# An Antibody Fv Against a Methanosarcinales UPF0033 Protein, Mutation by Mutation

The target is a UPF0033 domain-containing protein from Methanosarcinales.

Target sequence: MIEVFGDTLKYHKRPLYFIMECLDARGLTCPIPLFYVKQRIEGMESGSLLEVFADDEKAKKTIPRWCGMHSHEVLEIVELGECFKILIRKS

Starting antibody, heavy and light variable domains: VH: QVQLQESGAEVMKPGASVKISCKATGYTITDDVLEWMKQRPGGGLEYIGEIDPKKGKIYYNEKFKGKATFTADTSSNTAYMQLSSLTSEDSAVYYCARVHRSNRYWGQGTTLTVSS VL: DIELTQSPATLSVTPGDSVSLSCRASQSVSHYLHWYQQKSHEPPRLLIKYVNTRESGIPSRFSGSGSGTDFTLSINSVETEDFGMYFCGQLQERPVTFGGGTKLEIK

Predicted complex (target, then binder):
Amino acid sequence: MIEVFGDTLKYHKRPLYFIMECLDARGLTCPIPLFYVKQRIEGMESGSLLEVFADDEKAKKTIPRWCGMHSHEVLEIVELGECFKILIRKS
Amino acid sequence: QVQLQESGAEVMKPGASVKISCKATGYTITDDVLEWMKQRPGGGLEYIGEIDPKKGKIYYNEKFKGKATFTADTSSNTAYMQLSSLTSEDSAVYYCARVHRSNRYWGQGTTLTVSS
Amino acid sequence: DIELTQSPATLSVTPGDSVSLSCRASQSVSHYLHWYQQKSHEPPRLLIKYVNTRESGIPSRFSGSGSGTDFTLSINSVETEDFGMYFCGQLQERPVTFGGGTKLEIK
């Protein structure tokens, strides 16, 4: 799930149902973060948002590239110090 | 077809308690989180809180702690909200809503009138 | 709590006019903002999710824009069925909060 985010993230303040829209890929290296992004997005409704947390710098390029190829929108990429977040809207 | 049927309108005296029911059909209440909302005359919406019947987790908006209590009865597929120590400020329409993915499926609302 | 401030409180328009409704958040809600329509004696109805994604069955004359703290619902060529109340709501953090609403009424 997302229990490995530590106490610097505010995701536990979100509505109880919100956890299903987060993907923790920290500690994973290419191509694994992208594989999980693909898997999670397949199960989502169109227009829904996915937050991806990762720390492999290659994922910062490969995930947005894959999203663009499949018409998913990358809304933002946010540096969080030891990791980053990519916010994706499923097309 | 998913449907949430709330209990009927209530007229109550100050100091009393009331229990509003929200019966689900078309899905099992343990499959999704249920939210409770308050809407006073004039249109403002307030989130009271939510219950995850599967995980047994409940969140109350701080404003409603001690006022609202949520329960769920899986055998009758019904969620409940009890409001205690009623005052005129509790007069409102109360909604339950199923949250499924990004969608809310609203009950028809329960009108509560608290008058002396 | 994240406060949402809607303006104007009331819009009086003639069918065929185009309007914009504003929603401002006291702190960033990123893209976790929805728009709802409410007719008299009905529960709210989801129009736009996540800023700009129309819910199924919502006419294309409704559109949303913005991010962070400033959001807009636009209605191009208002129809008579569009009159009613409009609320924004944020899901960035608990408690979930709503704006005070904008009433769209016939001039």

Every structure and every binding effect described here is a computed prediction; nothing has been measured.

## CDR-H2 and CDR-L1

Step 1 is the heavy-chain mutation K57T. Counting sequentially along each chain, heavy Lys57 sits in CDR-H2, where its side chain lies against Leu16 in a loop of the target. Computed binding stays about level, so the parent sequence is unchanged. The new Thr57 only grazes Leu16, and heavy Arg101 also loses its H-bond to the backbone of the target's Gly43. Lys57 has only a nonpolar neighbor here and no charged partner, which may be why the shorter side chain costs so little.

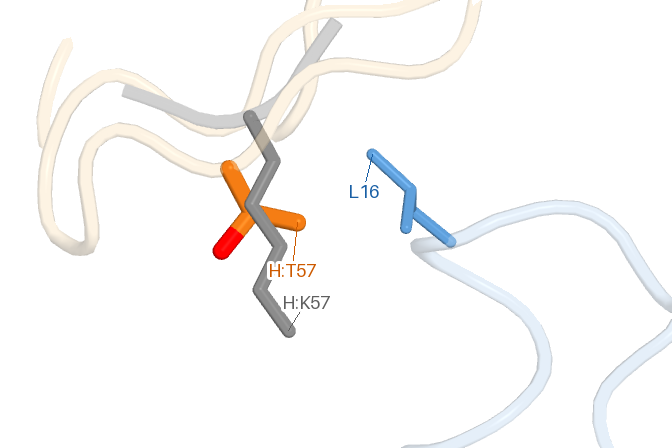
Heavy K57T beside the target's Leu16, with the old side chain in gray, the new one in orange and the target residue in blue. Each close-up shows one of several predicted models, with close polar atoms joined by dashes; a bond that most other predictions lack is treated as absent in the text.

Step 2 pairs heavy I51T with light Y32H. Heavy Ile51, in CDR-H2, makes only slight contact with the target's Leu16. Light Tyr32, in CDR-L1, does more: it packs against Phe18 and Leu49 of the target and H-bonds to Glu51. With both mutations in place, computed binding goes down a long way, and the parent sequence stays. Neither new side chain settles into a reliable modelled position. Histidine is smaller than tyrosine and may fill this site less well, but the pair can't be separated, so neither mutation can be blamed alone.

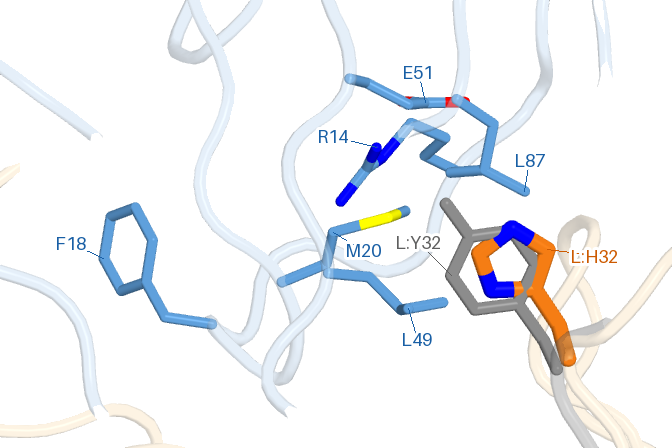
Light Y32H, drawn with Arg14, Phe18, Met20, Leu49, Glu51 and Leu87 of the target.

Step 3 combines heavy R104S with light Y32F. Heavy Arg104, in CDR-H3, H-bonds to the target's Tyr17, and light Tyr32 has the contacts just described. Computed binding goes down, less drastically than in step 2, and the parent sequence is kept. Again the model gives no dependable placement for either replacement. Each mutation shortens or removes a polar group that was H-bonding to the target, which is a plausible cause, though the shares are unknown.

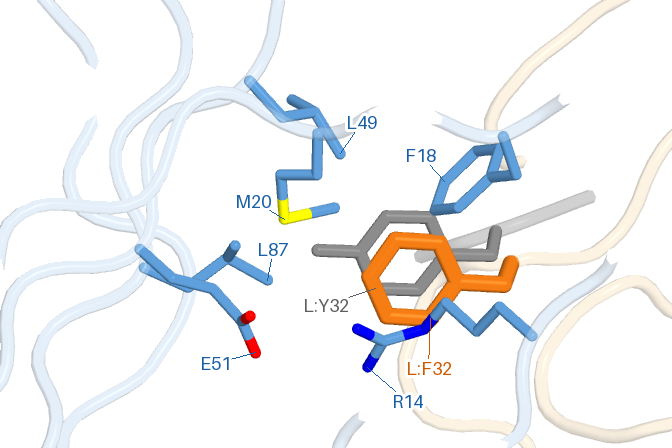
Light Y32F, with the target's Arg14, Phe18, Met20, Leu49, Glu51 and Leu87.

## CDR-L3 and the light-chain framework

Step 4 is light Q92Y, in CDR-L3. Gln92 H-bonds to the target's Arg14 twice over, once through its backbone and once through its side chain. Here computed binding goes up, and Tyr92 is carried into the parent sequence. The backbone H-bond survives, while the tyrosine side chain now packs on Arg14. Elsewhere, light Ser30 gains an H-bond to the target's Glu76, and light Arg94 loses one to the backbone of Lys13. An aromatic ring against a positively charged arginine is a favorable pairing, and that probably helps.

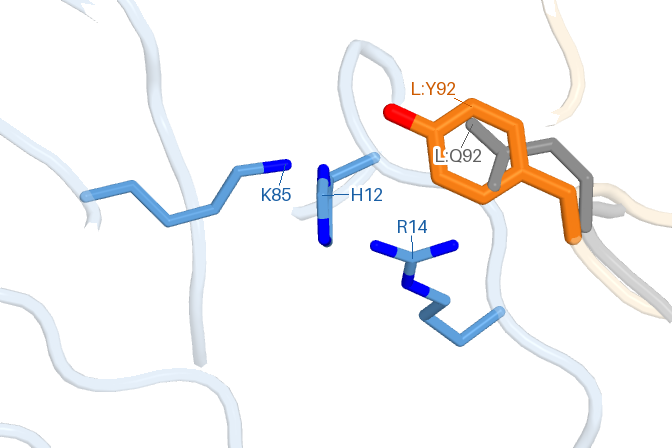
Light Q92Y near His12, Arg14 and Lys85 of the target.

Step 5 is light K49Y, at a framework position beside CDR-L2. In the current parent sequence Lys49 comes only lightly into contact with the target's Glu45. Computed binding holds steady, and the lysine stays. Tyr49 makes similarly light contact with Ser46 and Gly47 instead. One weak contact is exchanged for another, which fits the flat result.

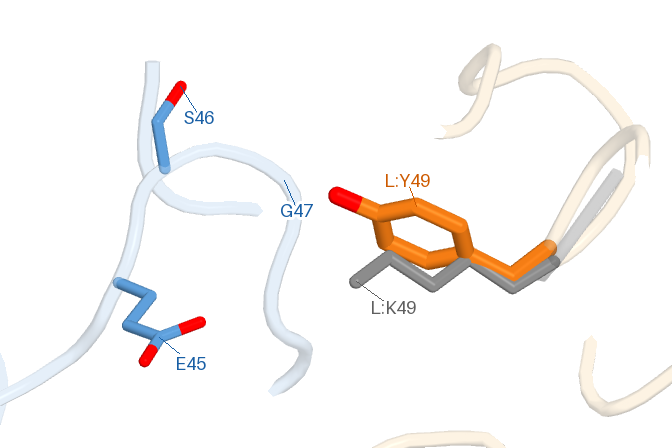
Light K49Y, with Glu45, Ser46 and Gly47 of the target.

Step 6 is light L91N, next to the new Tyr92. Leu91 packs on Tyr17 and Phe18 of the target. The mutation sends computed binding up, so Asn91 joins the parent sequence. It H-bonds to the target's Tyr17, and heavy Lys57 now forms a salt bridge with the target's Glu3. The likely reason is that a polar side chain can H-bond with tyrosine, which leucine cannot do.

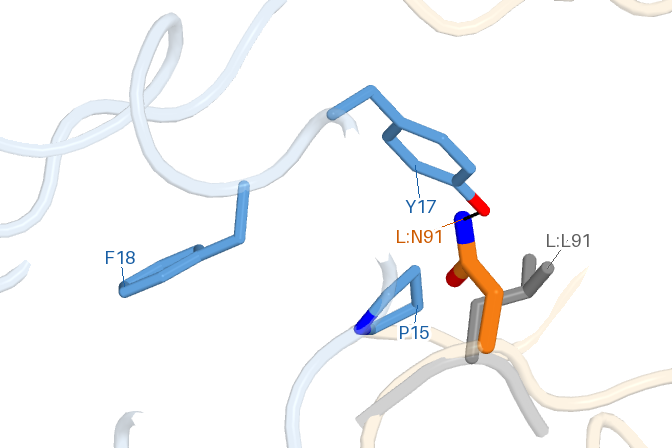
Light L91N, facing the target's Pro15, Tyr17 and Phe18.

Step 7 brings in heavy N103G and light R94K together. Heavy Asn103, in CDR-H3, has no stable contact with the target. Light Arg94, in CDR-L3, is busy: its side chain H-bonds to the backbone of His12 and Arg14, its backbone pairs with that of Lys13, and it packs on Lys13, Arg14 and Pro15. Computed binding goes down sharply, leaving the parent sequence as it was. Neither Gly103 nor Lys94 has a trustworthy modelled position. Lysine keeps arginine's charge but has fewer groups for H-bonding, which may matter at position 94; the glycine could also contribute.

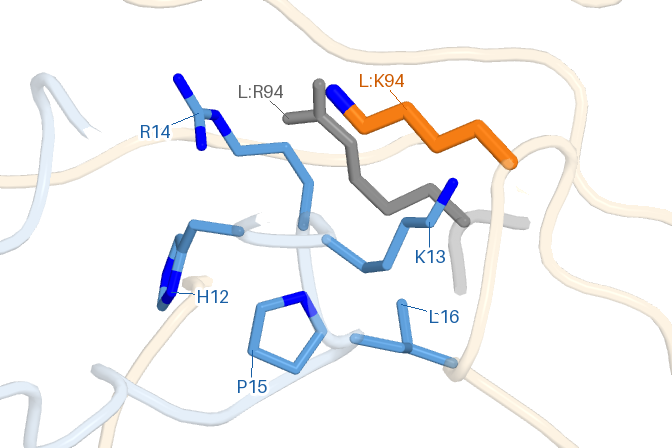
Light R94K along the target's His12, Lys13, Arg14, Pro15 and Leu16.

## CDR-L1, CDR-L2 and CDR-L3 side by side

Step 8 tests light Y32F alone. In the present parent sequence Tyr32 packs on Leu49 and Glu51 of the target and H-bonds to Glu51. Computed binding goes down, and Tyr32 stays. Phe32 still packs on both residues and adds Leu87, but the H-bond to Glu51 is gone, as is the salt bridge between heavy Lys57 and the target's Glu3. Since phenylalanine differs from tyrosine only by the hydroxyl, the missing H-bond is the natural suspect.

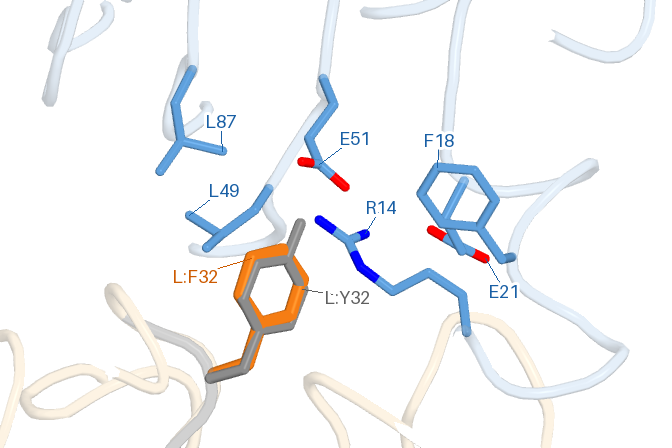
Light Y32F, with Arg14, Phe18, Glu21, Leu49, Glu51 and Leu87 of the target.

Step 9 joins heavy H100R to light N52K. Heavy His100, in CDR-H3, has no lasting contact with the target, while light Asn52, in CDR-L2, H-bonds to the target's Arg89. Computed binding goes down, and neither mutation is kept. Arg100 finds no stable contact either. Lys52 forms a salt bridge with the target's Glu73, yet it also packs against Arg89, a residue of the same charge. Light Tyr32 gains packing on Arg14 and Leu87, light Thr53 gains an H-bond to the backbone of Gly47, and the heavy Lys57 salt bridge disappears. Repulsion between Lys52 and Arg89 may outweigh these gains, although H100R can't be ruled out.

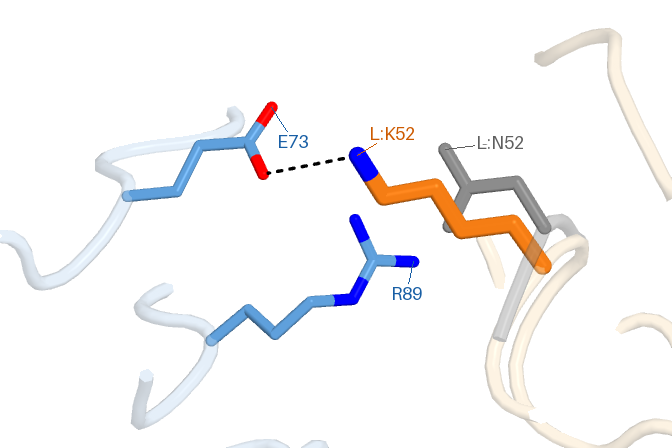
Light N52K between the target's Glu73 and Arg89.

Step 10 changes both recently introduced CDR-L3 residues, with light N91D and Y92H. Asn91 H-bonds to the target's Tyr17; Tyr92 packs on Arg14 and H-bonds to it through its backbone. Computed binding goes down, so Asn91 and Tyr92 remain. Asp91 keeps the H-bond and also packs on Tyr17. His92 keeps the backbone H-bond but loses the packing on Arg14, while light Tyr32 picks up packing there and heavy Lys57 loses its salt bridge. The smaller ring at position 92 may be part of the cause, but the two mutations are not separated.

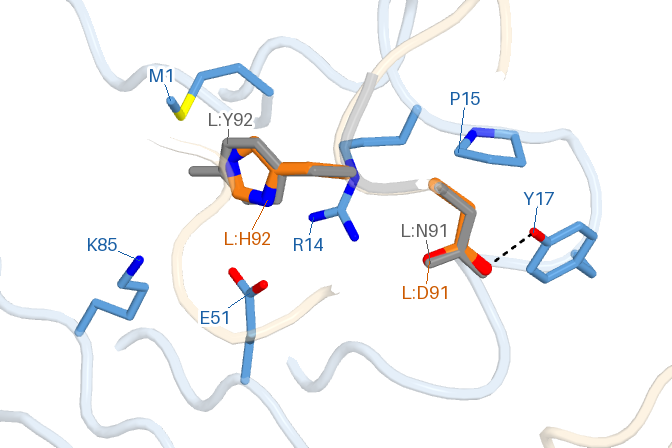
Light N91D and Y92H, with Met1, Arg14, Pro15, Tyr17, Glu51 and Lys85 of the target.

## CDR-H3 and the end of CDR-L3

Step 11 is heavy S102T, in CDR-H3. Ser102 just brushes the target's Glu21. Computed binding goes down, and the serine stays. Thr102 touches Glu21 just as lightly, and the only listed loss is the distant salt bridge from heavy Lys57 to Glu3. The local contacts do not explain the drop.

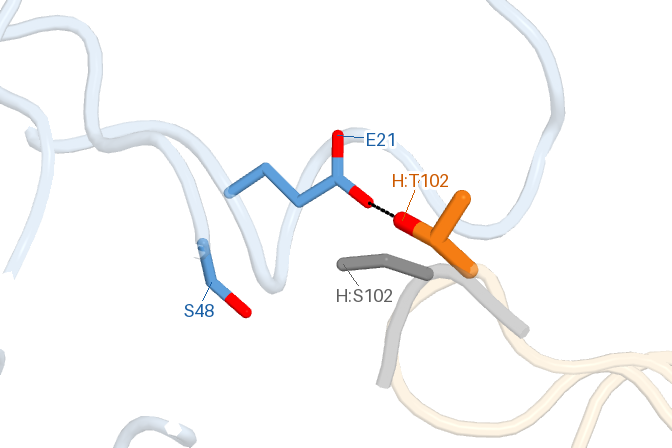
Heavy S102T near the target's Glu21 and Ser48.

Step 12 puts heavy S102W together with light R94M. Ser102 is still making its faint contact with Glu21, and light Arg94 still has its H-bonds and packing along His12 to Pro15. Computed binding goes down heavily; the parent sequence stands. Yet Trp102 packs on Tyr17, Phe18 and Glu21 of the target, and Met94 keeps both the backbone pairing with Lys13 and the packing on Lys13, Arg14 and Pro15. Light Tyr32 even gains packing on Phe18 and Leu87. What goes missing is Arg94's side-chain H-bonding, which methionine cannot replace, along with the heavy Lys57 salt bridge. Those losses, or strain from the bulky tryptophan, may be responsible.

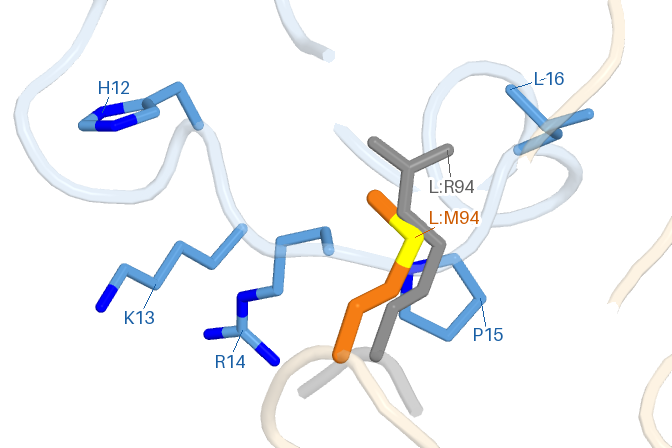
Light R94M beside His12, Lys13, Arg14, Pro15 and Leu16 of the target.

Step 13 is light R94G on its own, removing the whole side chain that H-bonds to the backbone of His12 and Arg14 and packs on Lys13, Arg14 and Pro15. Computed binding goes down by a large margin, and Arg94 is retained. The model cannot place Gly94 with any certainty. Glycine has no side chain with which to pack or H-bond, which suits so large a loss.

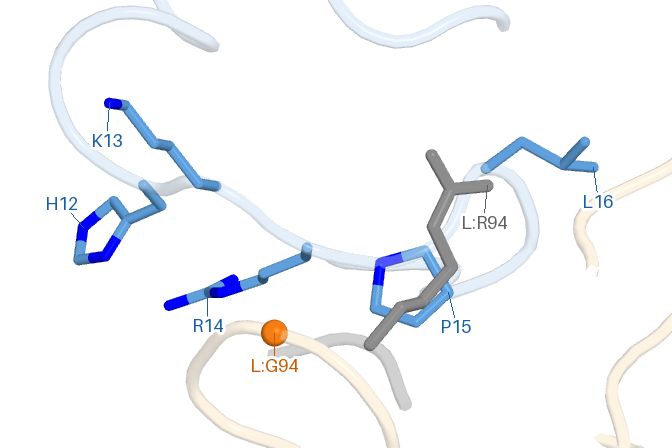
Light R94G, with the target's His12, Lys13, Arg14, Pro15 and Leu16.

## CDR-H1 and CDR-H2, with CDR-L1

Step 14 combines heavy Y59K with light Y32F. Heavy Tyr59, in CDR-H2, only skims the target's Leu16, while light Tyr32 packs on Leu49 and Glu51 and H-bonds to Glu51. Computed binding goes down very clearly, and both tyrosines stay. Lys59 packs on Leu16, and Phe32 packs on Arg14, Glu51 and Leu87. There are new H-bonds too, from heavy Glu35 to Tyr17 and from light Tyr50 to Glu21, but the Tyr32 H-bond and the heavy Lys57 salt bridge are lost. Y32F alone costs less from this same parent sequence, so Y59K probably adds to the damage, though the contacts don't show how.

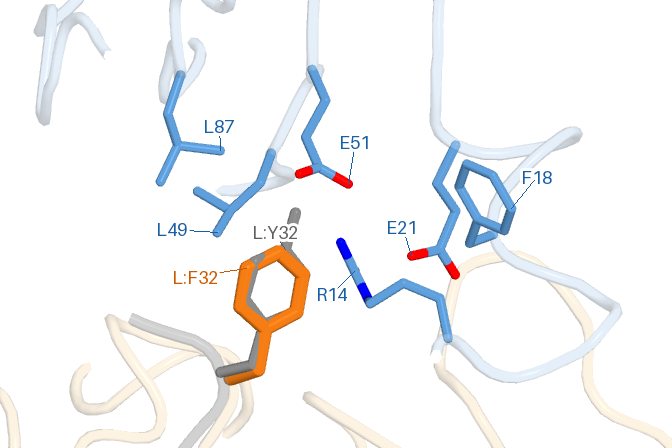
Light Y32F, drawn with Arg14, Phe18, Glu21, Leu49, Glu51 and Leu87 of the target.

Step 15 is heavy V33F, in CDR-H1. Val33 packs on Leu16 and Tyr17 of the target. Computed binding barely moves, and valine is kept. Phe33 holds both contacts and reaches Met20. Heavy Glu35 gains an H-bond to Tyr17, heavy Glu50 packs on Tyr17 and heavy Tyr59 on Leu16, while heavy Lys57 loses its salt bridge. The larger ring's extra contact may be offset by costs that the contacts do not reveal.

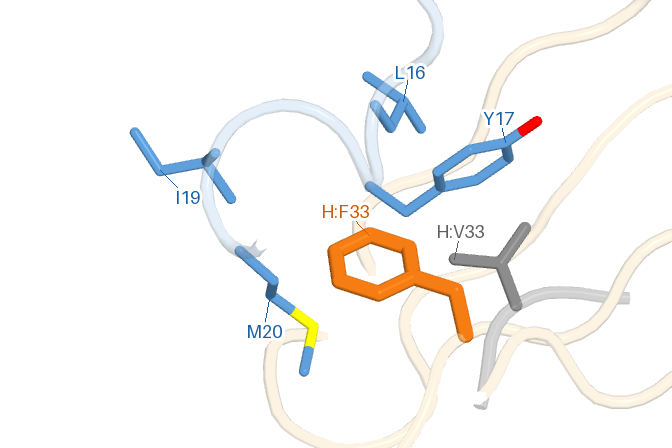
Heavy V33F against the target's Leu16, Tyr17, Ile19 and Met20.

## CDR-L2 and its CDR-L3 neighbors

Step 16 makes light N52E and R94I together. Asn52 H-bonds to the target's Arg89, and Arg94 has the same H-bonds and packing as before. Computed binding goes up, and both mutations enter the parent sequence. Glu52 forms a salt bridge with Arg89 and packs on it, despite lying near the like-charged Glu73. Ile94 keeps the backbone pairing with Lys13 and the packing on Lys13, Arg14 and Pro15, but gives up the side-chain H-bonds. Light Tyr32 adds packing on Leu87, light Thr53 H-bonds to the backbone of Gly47, and the heavy Lys57 salt bridge goes. The opposite charges of Glu52 and Arg89 offer a likely reason, but the share owed to Ile94 is unknown.

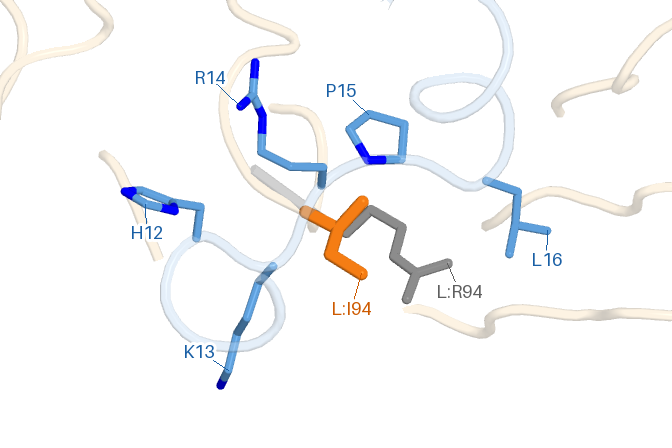
Light R94I, with His12, Lys13, Arg14, Pro15 and Leu16 of the target.

Step 17 is light Y50I, in CDR-L2. Tyr50 packs on Ser48 and Leu49 of the target and H-bonds to Arg89 through its backbone. Computed binding goes down steeply, and Tyr50 stays. Ile50 keeps the backbone H-bond and the packing on Leu49, but not that on Ser48. Light Thr53 loses its packing and its H-bond at Gly47, while light Tyr32 and Asn91 gain packing on Phe18. Isoleucine is smaller and not aromatic, so it probably covers this strand less well.

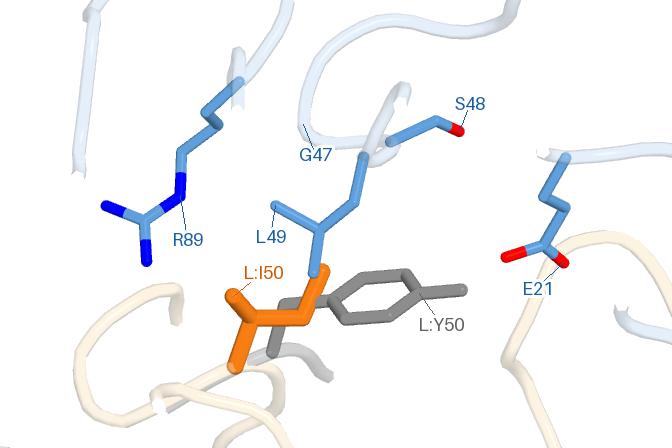
Light Y50I over the target's Glu21, Gly47, Ser48, Leu49 and Arg89.

Step 18 pairs light Y50W with light E93Q. Tyr50 has the contacts just listed, and Glu93, in CDR-L3, packs on the target's Lys13. Computed binding goes down, and the parent sequence is retained. Trp50 keeps all of tyrosine's contacts and adds Gly47, whereas Gln93 merely grazes His12 and Lys13. Losing a negative charge beside Lys13 may hurt, but tryptophan's bulk could matter as well.

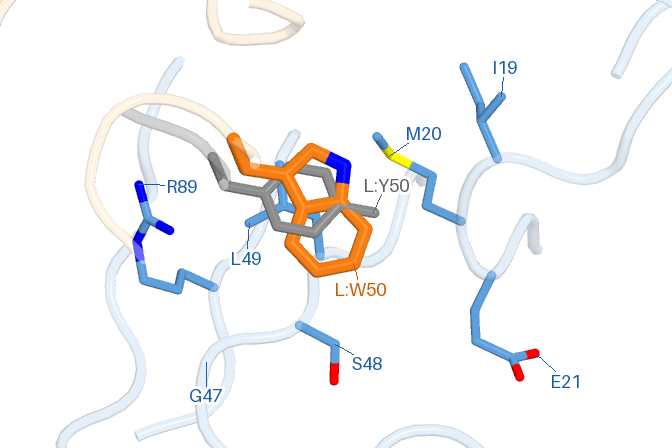
Light Y50W, with Ile19, Met20, Glu21, Gly47, Ser48, Leu49 and Arg89 of the target.

## The resulting sequence

The best design overall is the parent sequence left by step 16. It carries four light-chain mutations, Q92Y, L91N, N52E and R94I, and its computed binding is far above that of the starting antibody.

Best design, heavy and light variable domains: VH: QVQLQESGAEVMKPGASVKISCKATGYTITDDVLEWMKQRPGGGLEYIGEIDPKKGKIYYNEKFKGKATFTADTSSNTAYMQLSSLTSEDSAVYYCARVHRSNRYWGQGTTLTVSS VL: DIELTQSPATLSVTPGDSVSLSCRASQSVSHYLHWYQQKSHEPPRLLIKYVETRESGIPSRFSGSGSGTDFTLSINSVETEDFGMYFCGQNYEIPVTFGGGTKLEIK

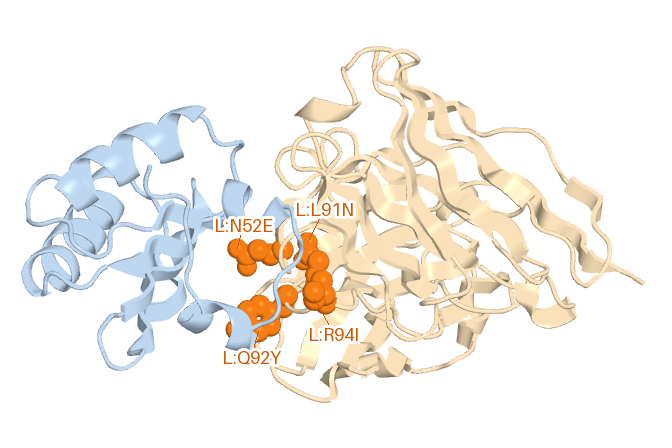
The whole final complex, with the target in pale blue, the binder in pale orange and the side chains that differ from the start as orange spheres.

## What this target wants from a binder

The predictions favor a light chain that does most of the close work. At light position 32 they favor tyrosine, which offers both a ring and an H-bond to the target's Glu51; phenylalanine alone lowers computed binding. Light position 50 wants a large aromatic side chain against Ser48 and Leu49. Isoleucine is clearly poor there, and tryptophan is unproven because it was tried only alongside E93Q.

In CDR-L3, tyrosine at 92 suits Arg14 and asparagine at 91 suits Tyr17, each supported by a mutation made alone. Position 94 needs a side chain that packs along Lys13, Arg14 and Pro15. Glycine fails there, isoleucine is accepted together with N52E, and the poor results for lysine and methionine are clouded by their partner mutations. At position 52, a negative charge facing Arg89 looks better than a positive one, again with partners present both times.

The heavy chain supports this through Leu16 and Tyr17 of the target. Heavy positions 33 and 57 tolerate the changes tried, as does light position 49, so they look like poor places to seek large gains. Heavy Ser102 is best left alone, since even threonine lowers computed binding. The salt bridge from heavy Lys57 to Glu3 is a weak guide: it vanishes in steps that go down, stay level and go up. More contacts are not a reliable guide either, as the tryptophan at heavy 102 shows.